# Shaping a nanobody against a DUF2188 protein

Our target is a DUF2188 domain-containing protein from Halobacteriales.

Target sequence: MSDSTTEPTRVWLVERTYSDDEQNLVILTYATTDGTRYSRKERALTSFTDVRETTAAIDADPGSVGPVEDPERRERYAAEASRMAEKHDPDDAI

Starting nanobody, numbered sequentially along the chain: EVQLVESGGGLVQPGGSLTLSCAASGFTSIIIGMAWYRQAPGKKRELVAGVIRGGGTDYMDSVKGRFTISRDNAKNSVYLQMNSLRAEDTAVYYCAARELPPYAPYRLYWGQGTLVTVSS

Here is the predicted structure of the unmutated complex.
Amino acid sequence: MSDSTTEPTRVWLVERTYSDDEQNLVILTYATTDGTRYSRKERALTSFTDVRETTAAIDADPGSVGPVEDPERRERYAAEASRMAEKHDPDDAI
Amino acid sequence: EVQLVESGGGLVQPGGSLTLSCAASGFTSIIIGMAWYRQAPGKKRELVAGVIRGGGTDYMDSVKGRFTISRDNAKNSVYLQMNSLRAEDTAVYYCAARELPPYAPYRLYWGQGTLVTVSS
Repeated sequence: MSDSTTEPTRVWLVERTYSDDEQNLVILTYATTDGTRYSRKERALTSFTDVRETTAAIDADPGSVGPVEDPERRERYAAEASRMAEKHDPDDAI
Repeated sequence: EVQLVESGGGLVQPGGSLTLSCAASGFTSIIIGMAWYRQAPGKKRELVAGVIRGGGTDYMDSVKGRFTISRDNAKNSVYLQMNSLRAEDTAVYYCAARELPPYAPYRLYWGQGTLVTVSS
């Protein structure tokens, strides 16, 4: 029986945006298919051809997931994470 | 509908210069980068130069020091200043733009191309 605090959480891409500030960051938001947990990652954009592959899902470390507190966000994330999981294998490039 | 319109191609002698221009329209999401590619007959299309929204640039080795890419973010336009042109620069040049939609894969768009011929 695995300890849930040490087991990775499967999360699916629900949002990808670009920060307009001086940091030039691509911001990736992943969520569980029930929309209750999320993980956020930031990736610097350094060149036109450096389009690092974004996969449909990742296995997020326990310390990198947090609860989605807003009911509207939970519903939105659940819908998009479920759509992603229905249409893609976890390692599919997005 | 997204459109990329290239201009500035033509016939030029070796050692000459040209400026290529590309204007982008019809995008609904942010354009995070623009680039020029080229394709000579019988060859694969290859990146010549690219520029991202924050200003970072890339060049293929054979054009470094001769070509300069620049971008006007307000006009969604990109330019390629080509100096010291050589016969091997002869190709159709294509403008490319990369759009970042919030809920979909990065989208890459292509122009129709503009011919550059370097010949005596």

Every structure and change in binding here is a computer prediction, with nothing measured at the bench.

## Across the three binding loops

Introduced into the starting design, Gly50Ile/Pro102Tyr/Pro105Trp produces a predicted loss in binding. Originally, Gly50 grazes target Phe48, Pro102 pairs its backbone with that of target Arg16, and Pro105 rests on target Ile94. All three substitutions add bulk, but the variant has no reliable placement, so we cannot single one out.

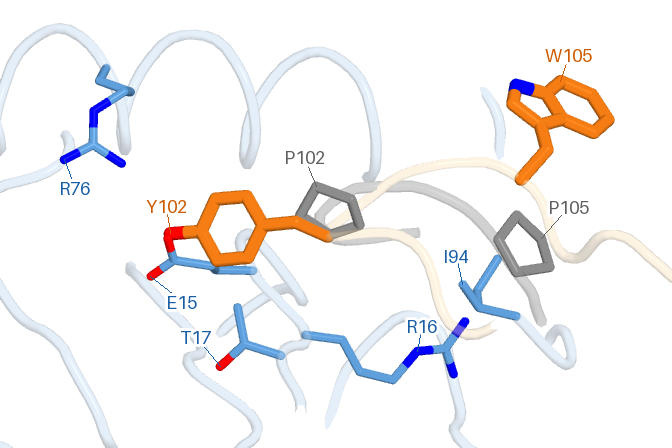
Pro105Trp and Pro102Tyr are overlaid on the earlier pose near target Arg16 and Ile94, with old side chains gray, new ones orange and target residues blue. In every panel, a dashed line is a polar contact in that particular model; the description keeps to bonds found in a majority of the models.

Under Ile30His/Gly33Lys/Arg53Glu, the modelled interface becomes weaker. In the starting binder, Gly33 lies near target Phe48, Ile30 and Arg53 lean on target Tyr18, and Arg53 forms a salt bridge with target Asp20. Glutamate could turn that attraction into repulsion, though the new contacts are uncertain.

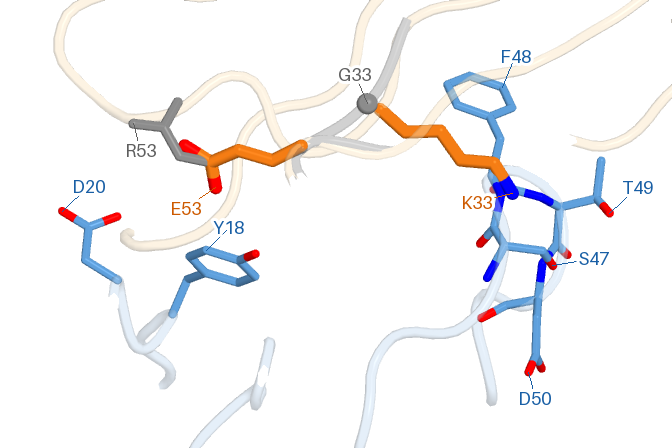
Arg53Glu and Gly33Lys are overlaid on the earlier pose near target Tyr18, Asp20 and Phe48.

Predicted engagement of the target wanes with Ala35Asp/Tyr103Lys/Tyr106Ser. We remove two rings: Tyr103, which hydrogen-bonds to target Glu15 and Arg76, and Tyr106, which covers target Arg16 and Val26. We also put a charge where Ala35 meets target Phe48. Any of these might hurt, and no dependable complex emerges.

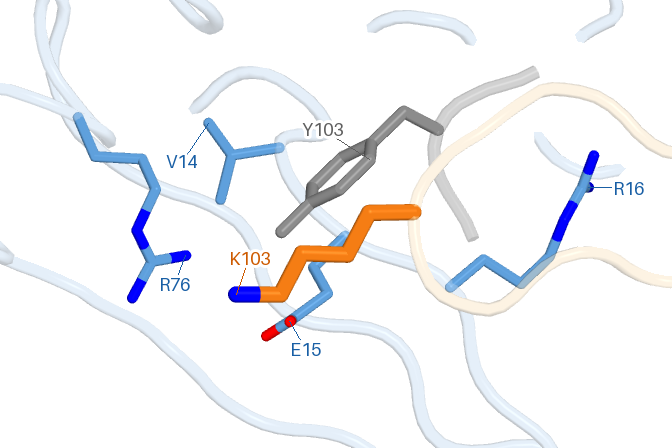
Tyr103Lys is overlaid on the earlier pose near target Val14, Glu15 and Arg76.

The Pro101Tyr variant's computed affinity seems about the same as that of the running best. Proline hardly reaches target Arg16, whereas tyrosine hydrogen-bonds to it through its backbone. Binder Tyr103 gains a bond to the backbone of target Val14 but stops packing against Glu15. These shifts may cancel, and we keep the starting design.

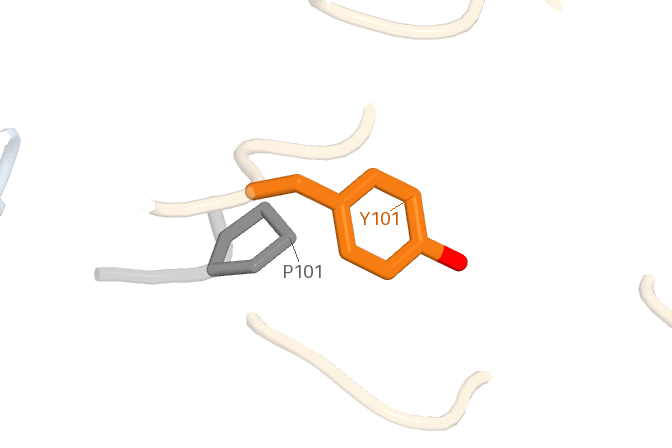
Pro101Tyr is shown with no target residue close enough to draw.

Swapping in Gly33Glu/Asp58Ser/Pro102Lys is expected to leave a weaker binder. Beforehand, Gly33 sits by target Phe48, Asp58 hydrogen-bonds to that residue's backbone, and Pro102 pairs with target Arg16. A charge beside the phenyl ring may be unwelcome, but without a trustworthy pose the cause stays open.

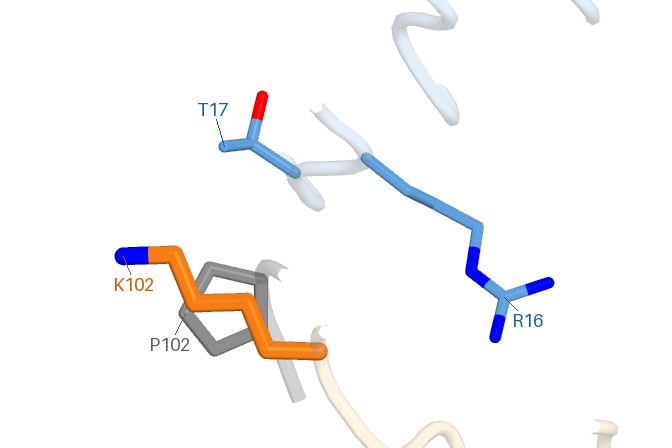
Pro102Lys is shown beside target Arg16 and Thr17.

In this model, Asp58Asn/Leu100Met/Tyr106Leu appears to leave the nanobody better at binding. Position 58 trades its bond to target Phe48 for contact with Ser47. Met100 keeps leucine's contacts along the target strand from Arg16 to Tyr18 and also reaches Val26, while Leu106 gives up Val26 and stays on Arg16. Elsewhere, binder Gly54 gains a backbone bond to target Asn24, and binder Tyr103 meets target Glu80. Flexible methionine may fit the strand better, but the credit belongs to the set. All three enter the running best.

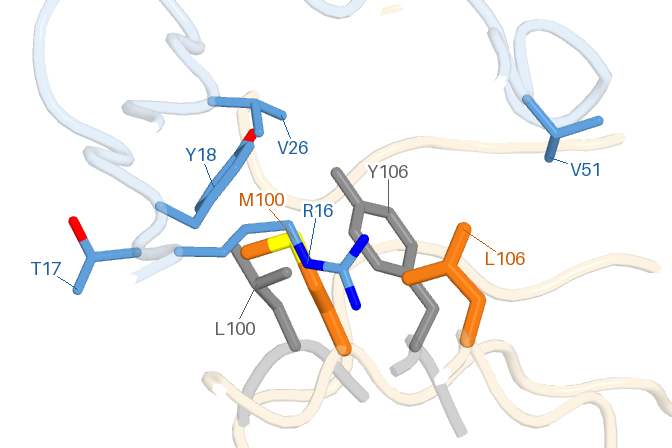
Leu100Met and Tyr106Leu are shown with target Arg16, Thr17, Tyr18 and Val26.

## Around the target's Phe48 and Ile94

Introduced into the running best, Gly33Met produces a loss in predicted binding. Glycine only brushes target Phe48, yet methionine leaves the docking uncertain. Perhaps there is little room here, or CDR1 needs glycine's backbone freedom.

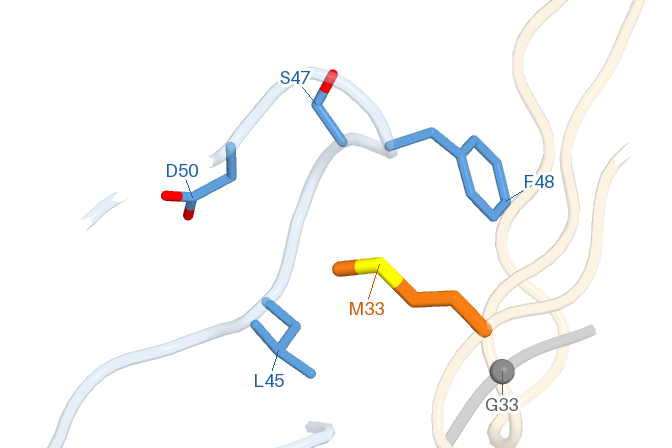
Gly33Met is shown near target Leu45, Ser47 and Phe48.

Under Pro105Val, the computed interface becomes weaker, with no convincing pose. Valine is nonpolar and similar in size to the proline that touches target Ile94, which suggests that the ring's restraint on CDR3 matters.

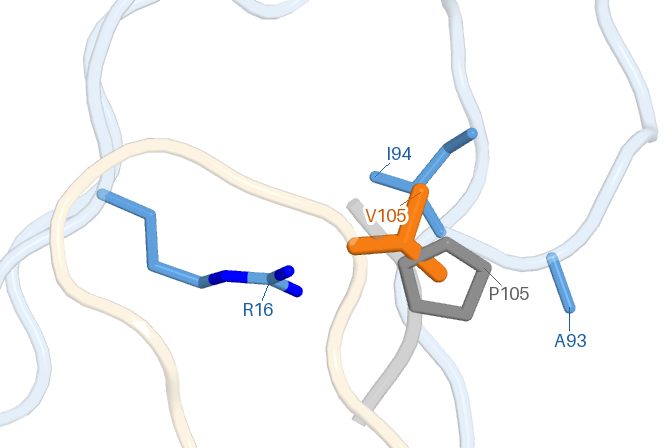
Pro105Val is shown near target Arg16, Ala93 and Ile94.

Modelled engagement falls sharply with Ala35Phe/Asn58Val/Arg98Tyr. The replaced residues all face one target loop: Ala35 touches its Phe48, Asn58 its Ser47, and Arg98 its Phe48 and Val51. Two new rings could crowd this loop, although the variant cannot be placed well enough to tell.

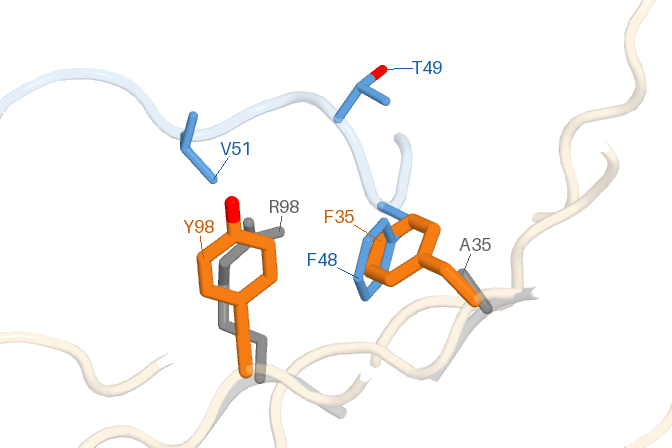
Arg98Tyr and Ala35Phe are overlaid on the earlier pose near target Phe48, Thr49 and Val51.

The Arg98Lys variant's predicted affinity roughly matches that of the running best. Lysine, also long and positive, still touches target Phe48 and bonds to its backbone, but loses Val51. Binder Leu106 picks up that valine and binder Ile52 gains target Phe48, while binder Ile32 leaves target Tyr18. We retain arginine.

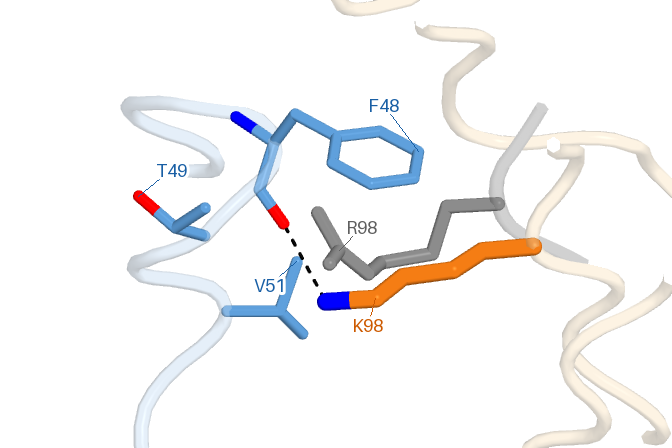
Arg98Lys is shown beside target Phe48 and Val51.

## Along the target's Arg16 and Tyr18 strand

Swapping in Gly54Ser leaves a roughly equal binder in the prediction. Glycine's backbone bonds to target Tyr18 and Asn24 give way to packing against Asn24. Binder Pro102 and Leu106 also lose interactions with target Arg16. The contacts don't explain why this costs so little, and serine is not kept.

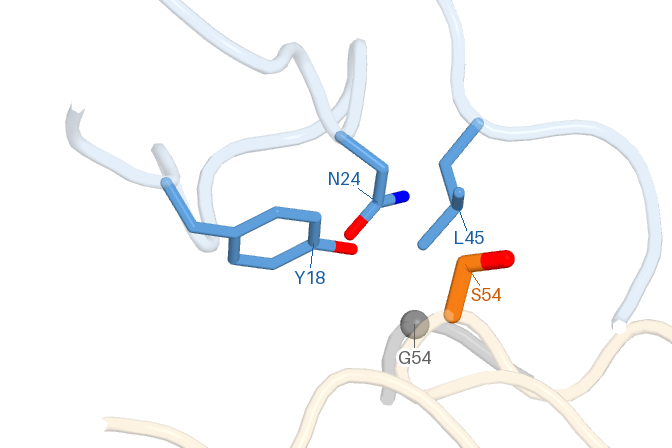
Gly54Ser is shown with target Tyr18, Asn24 and Leu45.

In this model, Ile32Thr appears to make binding worse. Isoleucine spans target Tyr18 and Leu45. The variant's placement is unresolved, but smaller, more polar threonine plausibly covers that hydrophobic pair less well.

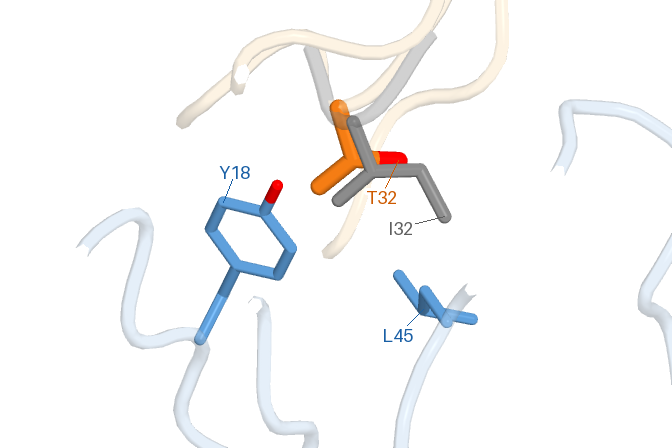
Ile32Thr is shown beside target Tyr18 and Leu45.

Introduced into the running best, Ala104Gly produces essentially no net change in computed binding. The hydrogen bond to target Arg16 comes from the backbone and survives, although binder Leu106 slips off that arginine. The methyl group seems dispensable, but alanine stays.

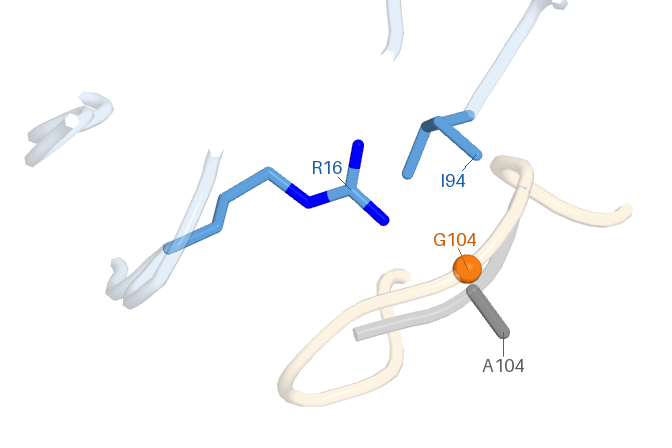
Ala104Gly is shown near target Arg16 and Ile94.

## From the target's Phe48 loop to its helix at Glu80

Under Arg98Ile, the predicted interface becomes stronger. Isoleucine gives up the hydrogen bond to the backbone of target Phe48 but still lies against Phe48 and Val51. Binder Leu47 and Ile52 now join in on that phenylalanine, and binder Ile32 reaches the valine, while binder Gly54 loses its bond to target Asn24. A compact, uncharged side chain probably lets this hydrophobic cluster close more snugly than arginine or lysine does. This becomes the running best.

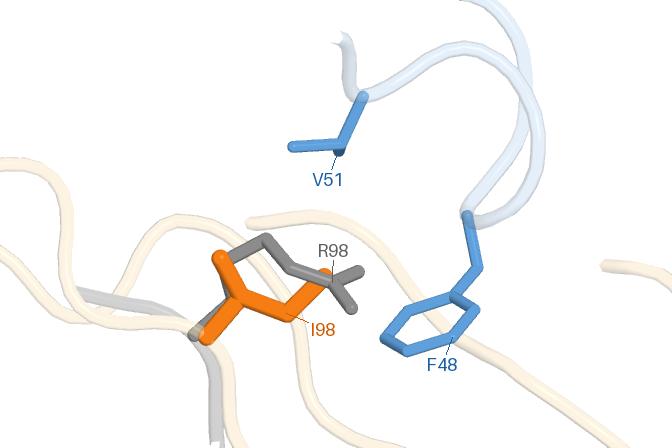
Arg98Ile is shown beside target Phe48 and Val51.

Computed engagement drops steeply with Pro105Ser, and no clear binding arrangement remains. Serine offers neither proline's rigidity nor its nonpolar surface for target Ile94. Since valine also loses ground, we can infer a preference for proline's particular shape.

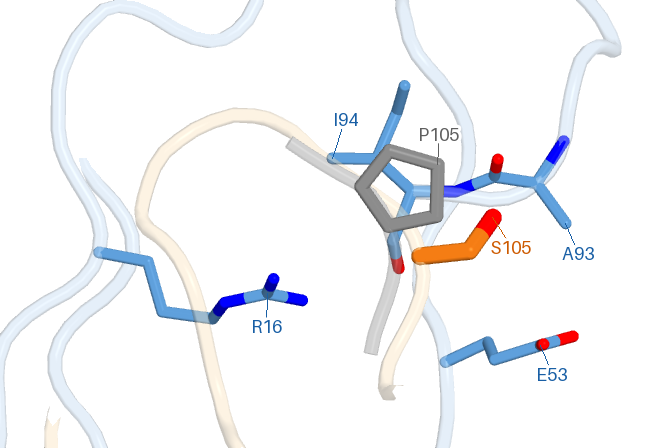
Pro105Ser is overlaid on the earlier pose near target Arg16, Glu53 and Ile94.

The Ile52Phe variant's expected affinity is far lower than that of the running best. Isoleucine lies along the target from Leu45 through Phe48. A broad, rigid ring may not fit there, though we have no credible pose to confirm a clash.

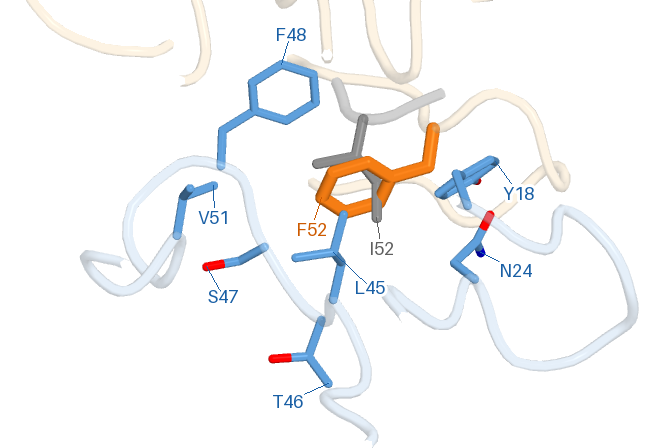
Ile52Phe is shown with target Leu45, Thr46, Ser47 and Phe48.

Swapping in Tyr103Arg is predicted to leave a much stronger binder. Tyrosine touches target Val14, Glu15 and Glu80. Arginine lets go of Glu15 but keeps the other two, adding a hydrogen bond to the Val14 backbone and a salt bridge with Glu80. Its reach and positive charge likely let it engage strand and helix together. We keep it.

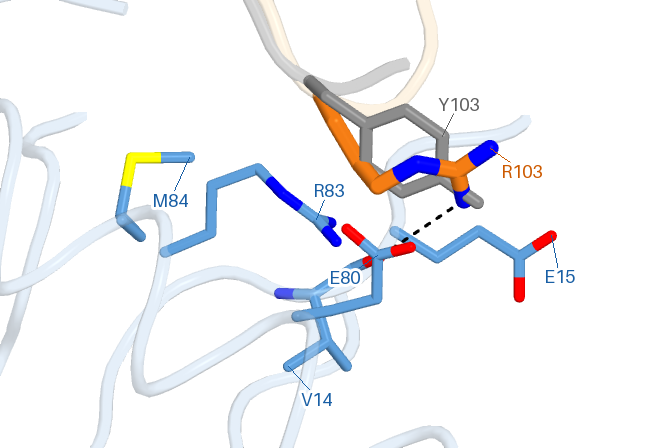
Tyr103Arg is shown with target Val14, Glu15 and Glu80.

## The whole interface

The best design overall carries Asp58Asn/Arg98Ile/Leu100Met/Tyr103Arg/Tyr106Leu. It is predicted to bind far better than the start, with a confidently modelled interface.

Final sequence: EVQLVESGGGLVQPGGSLTLSCAASGFTSIIIGMAWYRQAPGKKRELVAGVIRGGGTNYMDSVKGRFTISRDNAKNSVYLQMNSLRAEDTAVYYCAAIEMPPRAPLRLYWGQGTLVTVSS

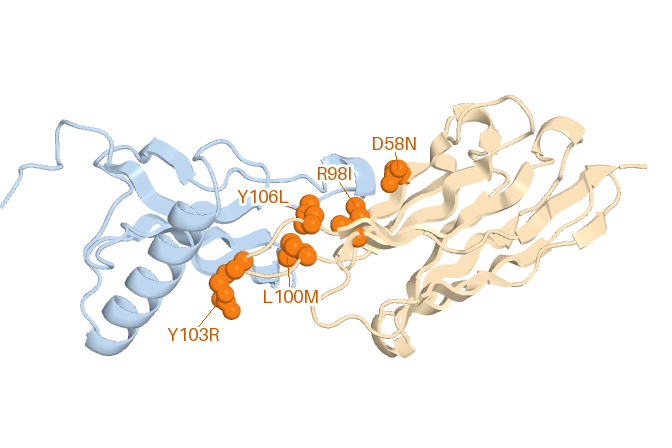
The final complex shows the target in pale blue and the binder in pale orange, with side chains that differ from the start as orange spheres.

So what does this target want? Around its Leu45, Phe48 and Val51, the predictions favor a hydrophobic cradle made from binder Ile32, Ala35, Tyr37, Leu47, Ile52 and Ile98. At 98, isoleucine is preferable to a positive charge.

Along the target strand, they favor binder Met100 lying across Arg16 to Tyr18, remembering that it arrives together with Asn58 and Leu106. The CDR3 backbone supplies hydrogen bonds to target Arg16. Two binder arginines meet target acids: Arg103 pairs with Glu80, and Arg53, never changed alone, pairs with Asp20.

Finally, they favor keeping binder Gly33 and Pro105. Avoid bulk at 33, a small polar residue at 32 and an aromatic ring at 52.